# Designing a nanobody against a four helix bundle protein

The target is a four helix bundle protein from the PVC group.

Target sequence: MYRYTLEAIKFIDELPKEKTSETIGNQLLRSATSIGANMVEANAASSRRDYTNFFNYALKSANETKFWLGLLRDSGKADKNRANKLLKETTEIANILASSILTLKGKR

Starting nanobody, numbered sequentially along the chain: EVKLVESGGGLVQPGGSLRLSCAASGSISSIIAMGWYRQTPGKQRDLVADIINTGSISYGDSVKGRFTISRDNTKNTVYLQMNSLKPEDTAVYYCYGLPLFRGDYWGQGTQVTVSS

This is the structural model for those sequences.
């Protein structure tokens, strides 16, 4: 998780210095870092519902991150190969979170 | 990597008791929940019982009051005491472990059969 966030930061730091790239990059930074932050808060949760809520917040942030990465790739603001690599990793993270949420809800 | 070792399944008469155990080994420091699911043919796995790392316990509705889950923190082992067993408790019982940053881990399953 931490390595993924560091790679996202490096990707953002290499974006073009244009107003639109900076604006989308700021949103990407917020959503990508929020994935890990919610997982850290889940570790301190006191109930099954609290764990589930933090995992849901992390999943929402992961799905938002996919949207911003797609925009940067498809707008030509970022390298397609690097954006696709992060998209693949973000999708894997989202799938793990979704599976964990199902287990926490008691249905598998 | 987490490894789960289950024991205690078998054949028992209605009204009888069984005790299942599941020991976790490997990279267990990040496990936030351990417990049991069960599966009958043609159905999804249903939660039987689990314990989260803070000690809170959850039971499935159909086993509440008959089954008791407990944890031995010194051995990283959870136990499921199954009392007043009924034919509808017949299923494959799976131990599971849920780590914080990885997918869940499952045991191989142990058959519990309650038959008259």
């Amino acid at each position: 998780m931490y390595r993924y966030t560091l790679e996202a930061i490096k990707f953002i730091d290499e974006l073009p210095k244009e107003k639109t790239s900076e604006t989308i990059g700021n949103q990407l930074l917020r959503s990508a870092t929020s994935i890990g932050a919610n997982m850290v808060e889940a570790n301190a949760a006191s109930s099954r519902r609290d764990y589930t809520n933090f995992f849901n917040y992390a999943l929402k942030s992961a799905n938002e991150t996919k949207f911003w990465l797609g925009l940067l790739r498809d707008s030509g603001k970022a390298d397609k190969n690097r954006a696709n690599k992060l998209l693949k990793e973000t999708t894997e993270i989202a799938n793990i979170l979704a599976s964990s949420i199902l287990t926490l809800k008691g249905k598998r | 990597e987490v490894k789960l070792v289950e024991s205690g399944g078998g054949l028992v008469q209605p009204g009888g008791s069984l005790r299942l155990s599941c020991a976790a080994s490997g990279s267990i420091s990040s496990i936030i929940a351990m417990g049991w699911y069960r599966q009958t043919p043609g159905k999804q796995r249903d939660l039987v019982a689990d314990i989260i790392n803070t000690g809170s316990i959850s039971y499935g509705d159909s086993v509440k009051g008959r089954f008791t889950i407990s944890r031995d923190n010194t051995k990283n082992t959870v136990y499921l005491q199954m009392n007043s067993l009924k034919p509808e408790d017949t299923a494959v019982y799976y131990c599971y472990g849920l780590p914080l940053f990885r997918g869940d881990y499952w045991g191989q399953g142990t058959q519990v059969t309650v038959s008259s």

Every structure and outcome here comes from computational predictions of the interface, not from measurements.

## The three CDR loops

What happens with Thr54Asn in the nanobody's CDR2 and Leu100Ile in CDR3? The variant ranks about level with the starting design, which remains the running best. Neither has a reliable pose, so there are no contacts to compare.

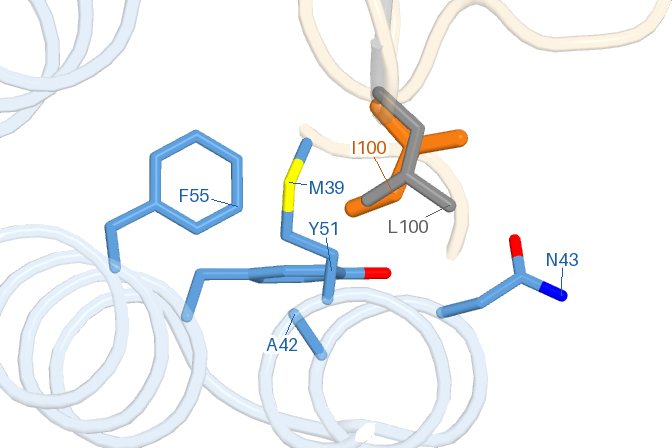
Leu100Ile near target Met39, Tyr51 and Phe55, with the old side chain in gray, the new in orange and target residues in blue. Throughout, dashed lines are the polar contacts of just the one model drawn; the text goes by what most predictions agree on, which may be fewer bonds.

How about Ile32Leu in CDR1, Ser58Arg in CDR2 and Leu98Phe in CDR3? Predicted affinity is lower, and the swaps are dropped. The pose is still uncertain, leaving the decline unexplained.

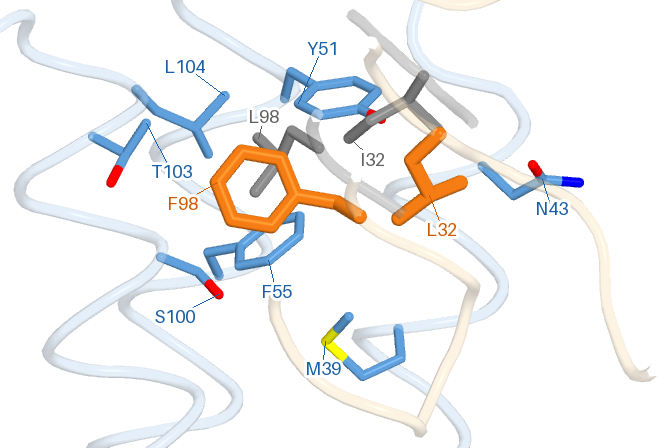
Ile32Leu and Leu98Phe with target Asn43, Tyr51, Phe55 and Leu104.

What does Ile32Phe do alone? The ranking is essentially unchanged. An aromatic ring here does not settle the pose, and the starting design stays.

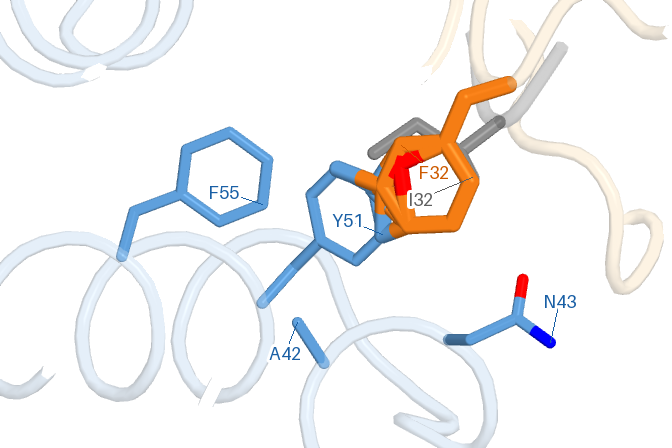
Ile32Phe with target Ala42, Asn43, Tyr51 and Phe55.

And Ile52Ala in CDR2 with Tyr96Phe in CDR3? The pair is expected to hurt. One swap trims a hydrophobic side chain and the other removes a hydroxyl, but without a trustworthy pose, neither can be tied to a lost contact.

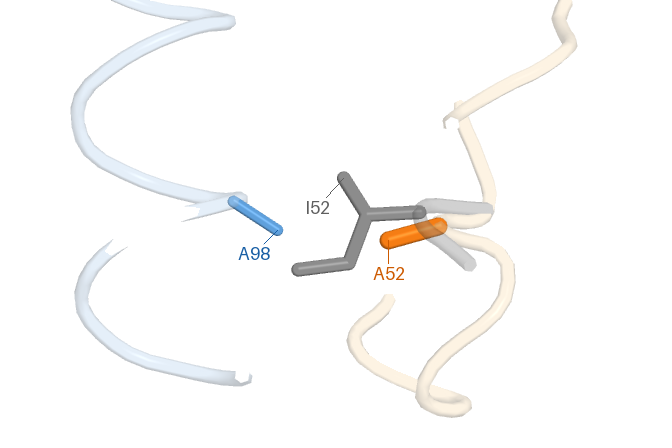
Ile52Ala with target Ala98, the old binder laid onto the new pose.

What comes of Ala33Met in CDR1 together with Leu98Val? Predicted affinity is far higher, and this variant becomes the running best. A well-defined pose appears. Met33 lies against target Arg48, Tyr51 and Leu104. Val98 nestles among target Tyr51, Phe55, Thr103 and Leu104, and its backbone hydrogen bonds to that tyrosine.

A long, flexible methionine and a compact valine plausibly complement this largely hydrophobic patch, though this variant cannot divide the credit between them.

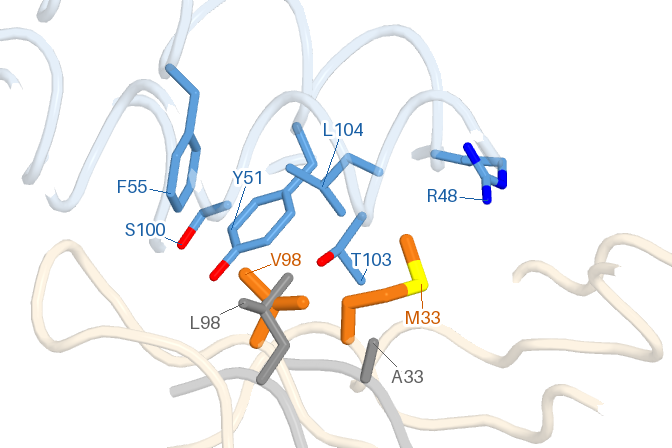
Leu98Val and Ala33Met with target Arg48, Tyr51, Phe55, Thr103 and Leu104.

## CDR3 and the target's helices

What does a larger ring do in CDR3, with Phe101Trp? The variant ranks worse and is set aside. Phe101 touches target Met39, Phe55, Ala58 and Leu97. Tryptophan keeps Met39 but trades the others for Met1 and Gly36, suggesting that it is too bulky for the same hydrophobic recess.

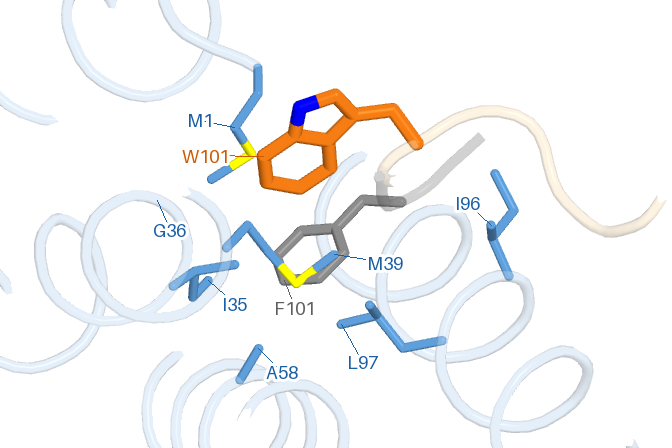
Phe101Trp with target Met1, Gly36, Met39, Ala58 and Leu97.

How do Val98Leu, Pro99Leu and Arg102Ser fare together in CDR3? They lower predicted affinity, so the running best stands. The pose shifts, and both backbone hydrogen bonds to target Tyr51, from binder positions 98 and 99, disappear. Leu98 touches only target Ser100, Leu99 finds no consistent partner, and position 102 just grazes target Ile96 either way. The loosened hold around Tyr51 may explain the decline.

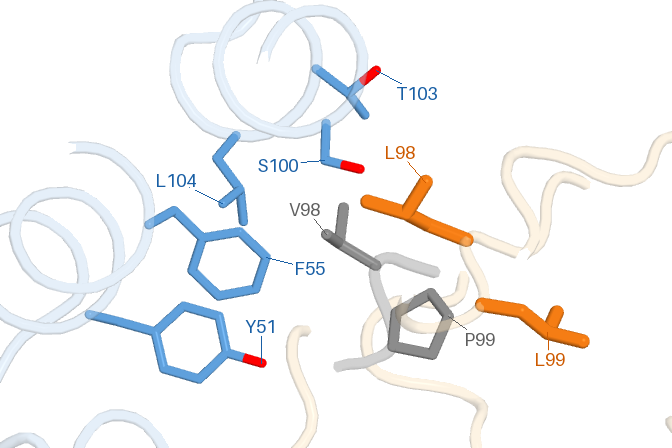
Val98Leu and Pro99Leu with target Tyr51, Phe55, Ser100, Thr103 and Leu104.

What if Val98Leu comes with Asp104Pro instead, also in CDR3? This variant ranks far worse, and its pose can no longer be trusted. In the running best, binder Asp104 hydrogen bonds to target Ser100 and Thr103, which a proline side chain cannot do. But Val98 is gone too, so neither swap can be blamed alone.

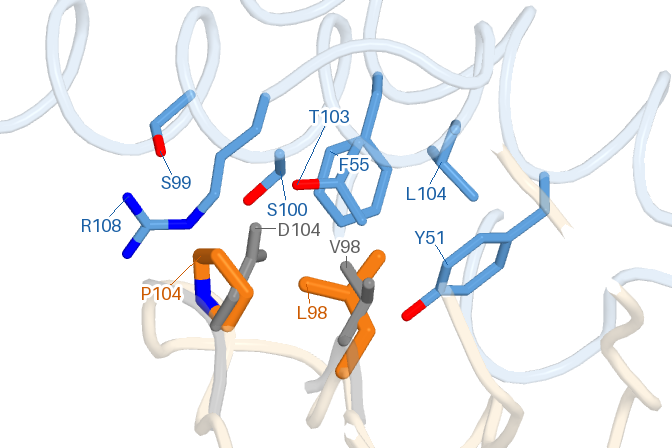
Val98Leu and Asp104Pro with target Tyr51, Phe55, Ser100, Thr103 and Arg108.

## CDR2, CDR1 and the surface around Arg48

Does one added methyl group matter, as in Ser58Thr? It is expected to hurt badly, and serine stays. Binder Ser58 only brushes target Arg48, whereas threonine presses against it. Binder Tyr37 gains a hydrogen bond to Arg48 but leaves target Arg108, and Val98 loses contact with target Thr103. The branched side chain may nudge the interface out of place, though these changes hardly explain so large a drop.

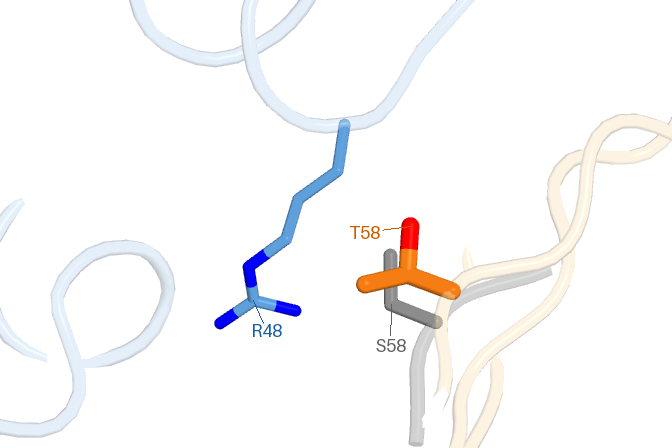
Ser58Thr with target Arg48.

What about a polar side chain in CDR1, through Ile32Asn? Predicted affinity is higher, making this the new running best. Like isoleucine, asparagine rests against target Tyr51, but its amide adds a hydrogen bond to target Asn43. It probably suits a spot where an aromatic surface meets a polar one.

Elsewhere, binder Tyr37 hydrogen bonds to target Arg48 and binder Asp104 to target Ser99, while binder Tyr37 and Arg45 let go of target Arg108.

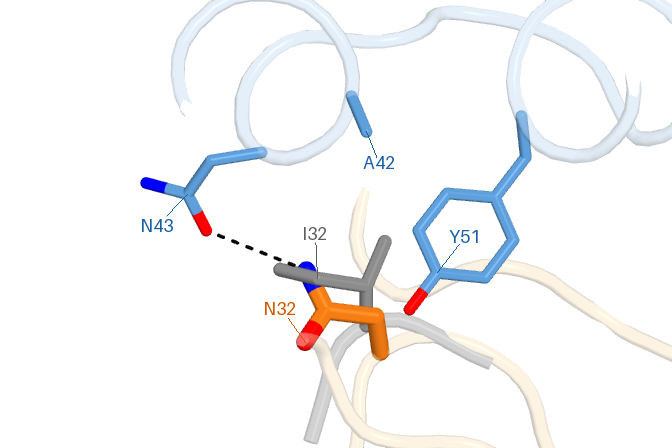
Ile32Asn with target Ala42, Asn43 and Tyr51.

## Around Tyr51 and the target's last helix

What does Val98Leu do by itself? Predicted affinity falls steeply, so valine is kept. Leucine retains the backbone hydrogen bond to target Tyr51 and still touches target Ser100 and Leu104, but it loses the packing against Tyr51, Phe55 and Thr103. Neighbouring binder Pro99 also loses its hydrogen bond to Tyr51.

Both side chains are hydrophobic, so shape is the likely difference: valine branches close to the backbone and seems to fit where the longer leucine cannot.

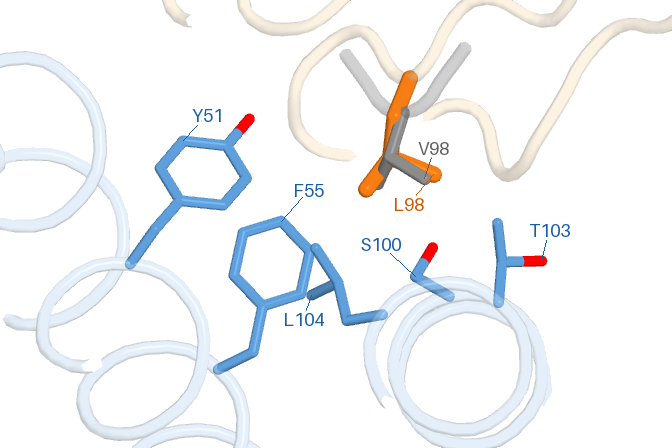
Val98Leu with target Tyr51, Phe55, Ser100, Thr103 and Leu104.

How does the combination of Asn32His, Ser58Phe and Asp104Thr rank? Far worse, and it is discarded. His32 preserves the hydrogen bond to target Asn43, and Phe58 leans on target Ser47 and Arg48. Thr104 still bonds to target Thr103, but lacks the aspartate's hydrogen bond to target Ser99 and salt bridge with Arg108. Binder Val98 also loses its backbone bond to Tyr51. Any of the three swaps could contribute.

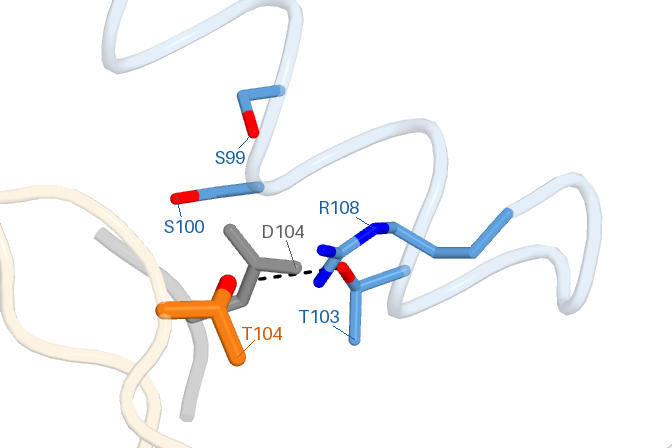
Asp104Thr with target Ser99, Ser100, Thr103 and Arg108.

What follows from Asn32Ile with Phe101Leu? Together they are expected to hurt, leaving the running best in place. Isoleucine gives up the hydrogen bond to target Asn43, reversing a swap that helped. Leu101 keeps the contacts that phenylalanine now makes with target Met1 and Met39, and adds Leu97. The reversal could account for the decline, so leucine's own effect is unclear.

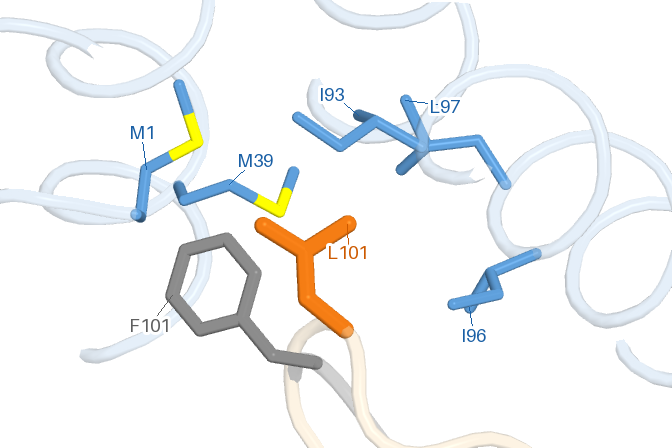
Phe101Leu with target Met1, Met39, Ile96 and Leu97.

And two CDR1 swaps, Asn32Ser and Met33Asp? Predicted affinity is much lower, with no dependable pose, and neither is kept. Serine may be too short to reach target Asn43. Aspartate might seem a match for target Arg48, but it puts a charge where methionine also covers Tyr51 and Leu104, which could be costly.

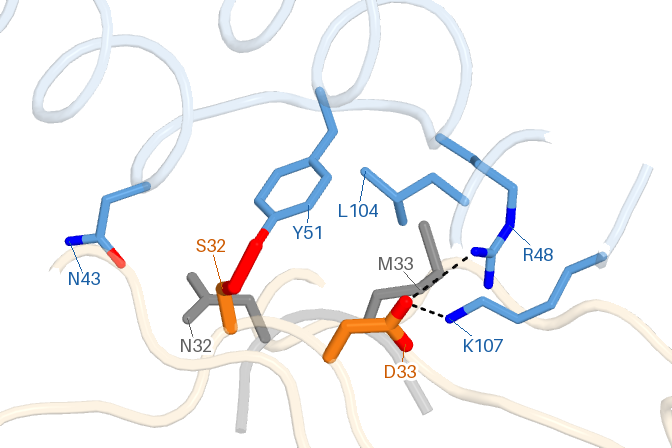
Met33Asp and Asn32Ser with target Asn43, Arg48, Tyr51 and Leu104.

Where do Asn32Ile, Ser58Ala and Val98Leu lead? To a far worse ranking and another unresolved pose. The variant removes both Asn32 and Val98, each favored in a direct comparison, so it says little about alanine at binder position 58.

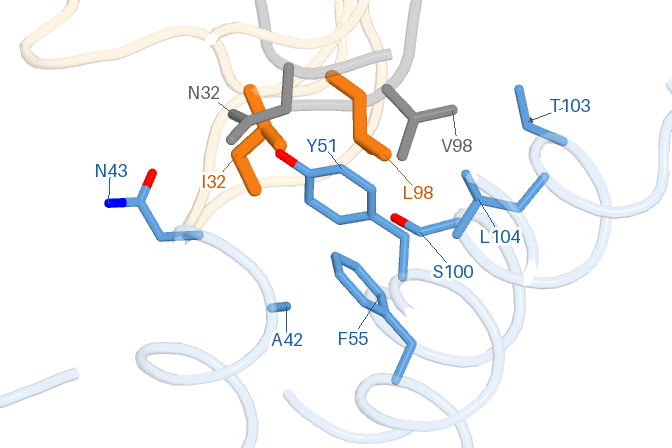
Val98Leu and Asn32Ile with target Asn43, Tyr51, Phe55 and Leu104.

What about Ile52Leu in CDR2, with Gly103Pro and Asp104Pro in CDR3? This variant ranks better and becomes the running best. Leu52 keeps isoleucine's contacts with target Ala45 and Tyr51 and adds Ser47. Pro103 settles against target Ile96, which glycine scarcely reached. Pro104 exchanges the aspartate's hydrogen bonds and salt bridge for packing along target Ser99, Ser100 and Thr103.

New hydrogen bonds join binder Asn53 to the backbone of target Asn43 and binder Tyr96 to target Arg48, although Pro99 loses its bond to Tyr51. The prolines may stiffen CDR3 against the helix, but no single swap can claim the gain. Since Pro104 is tolerated here, Val98Leu looks the likelier cause of their earlier joint decline.

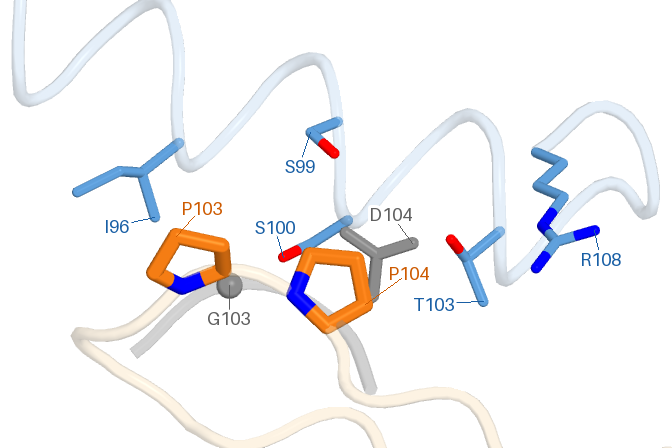
Asp104Pro and Gly103Pro with target Ile96, Ser99, Ser100, Thr103 and Arg108.

## The whole interface

That last variant is the best overall. It ranks far better than the start, has a confidently predicted interface, and carries Ile32Asn, Ala33Met, Ile52Leu, Leu98Val, Gly103Pro and Asp104Pro.

Final nanobody: EVKLVESGGGLVQPGGSLRLSCAASGSISSINMMGWYRQTPGKQRDLVADILNTGSISYGDSVKGRFTISRDNTKNTVYLQMNSLKPEDTAVYYCYGVPLFRPPYWGQGTQVTVSS

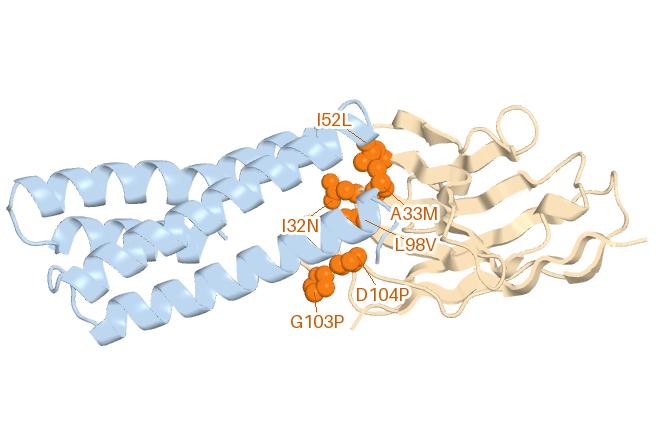
The final complex, with the target in pale blue, the binder in pale orange and side chains that differ from the start as orange spheres.

The predictions favor close hydrophobic cover of target Tyr51, Phe55 and Leu104. Compact valine at binder position 98 is the clearest preference, accompanied by methionine at 33 and leucines at 52 and 100. Binder Phe101 extends that cover to target Met1 and Met39.

Around this patch, they favor polar partners. Asparagine at binder position 32 touches target Tyr51 while bonding to Asn43. Target Arg48 forms a salt bridge with binder Asp50 and hydrogen bonds with binder Tyr37 and Tyr96, while binder Asn53, Thr54 and Ser56 bond to the target's backbone between Asn43 and Ser46. Along the last helix, prolines at binder positions 103 and 104 fit well, with the caveat that they arrive together with Leu52.

The swaps to avoid, on these predictions, are those that add bulk in tight places: leucine at binder position 98, threonine at 58 and tryptophan at 101 each rank worse alone. A charge at binder position 33 also looks risky, though it is only tested alongside another swap.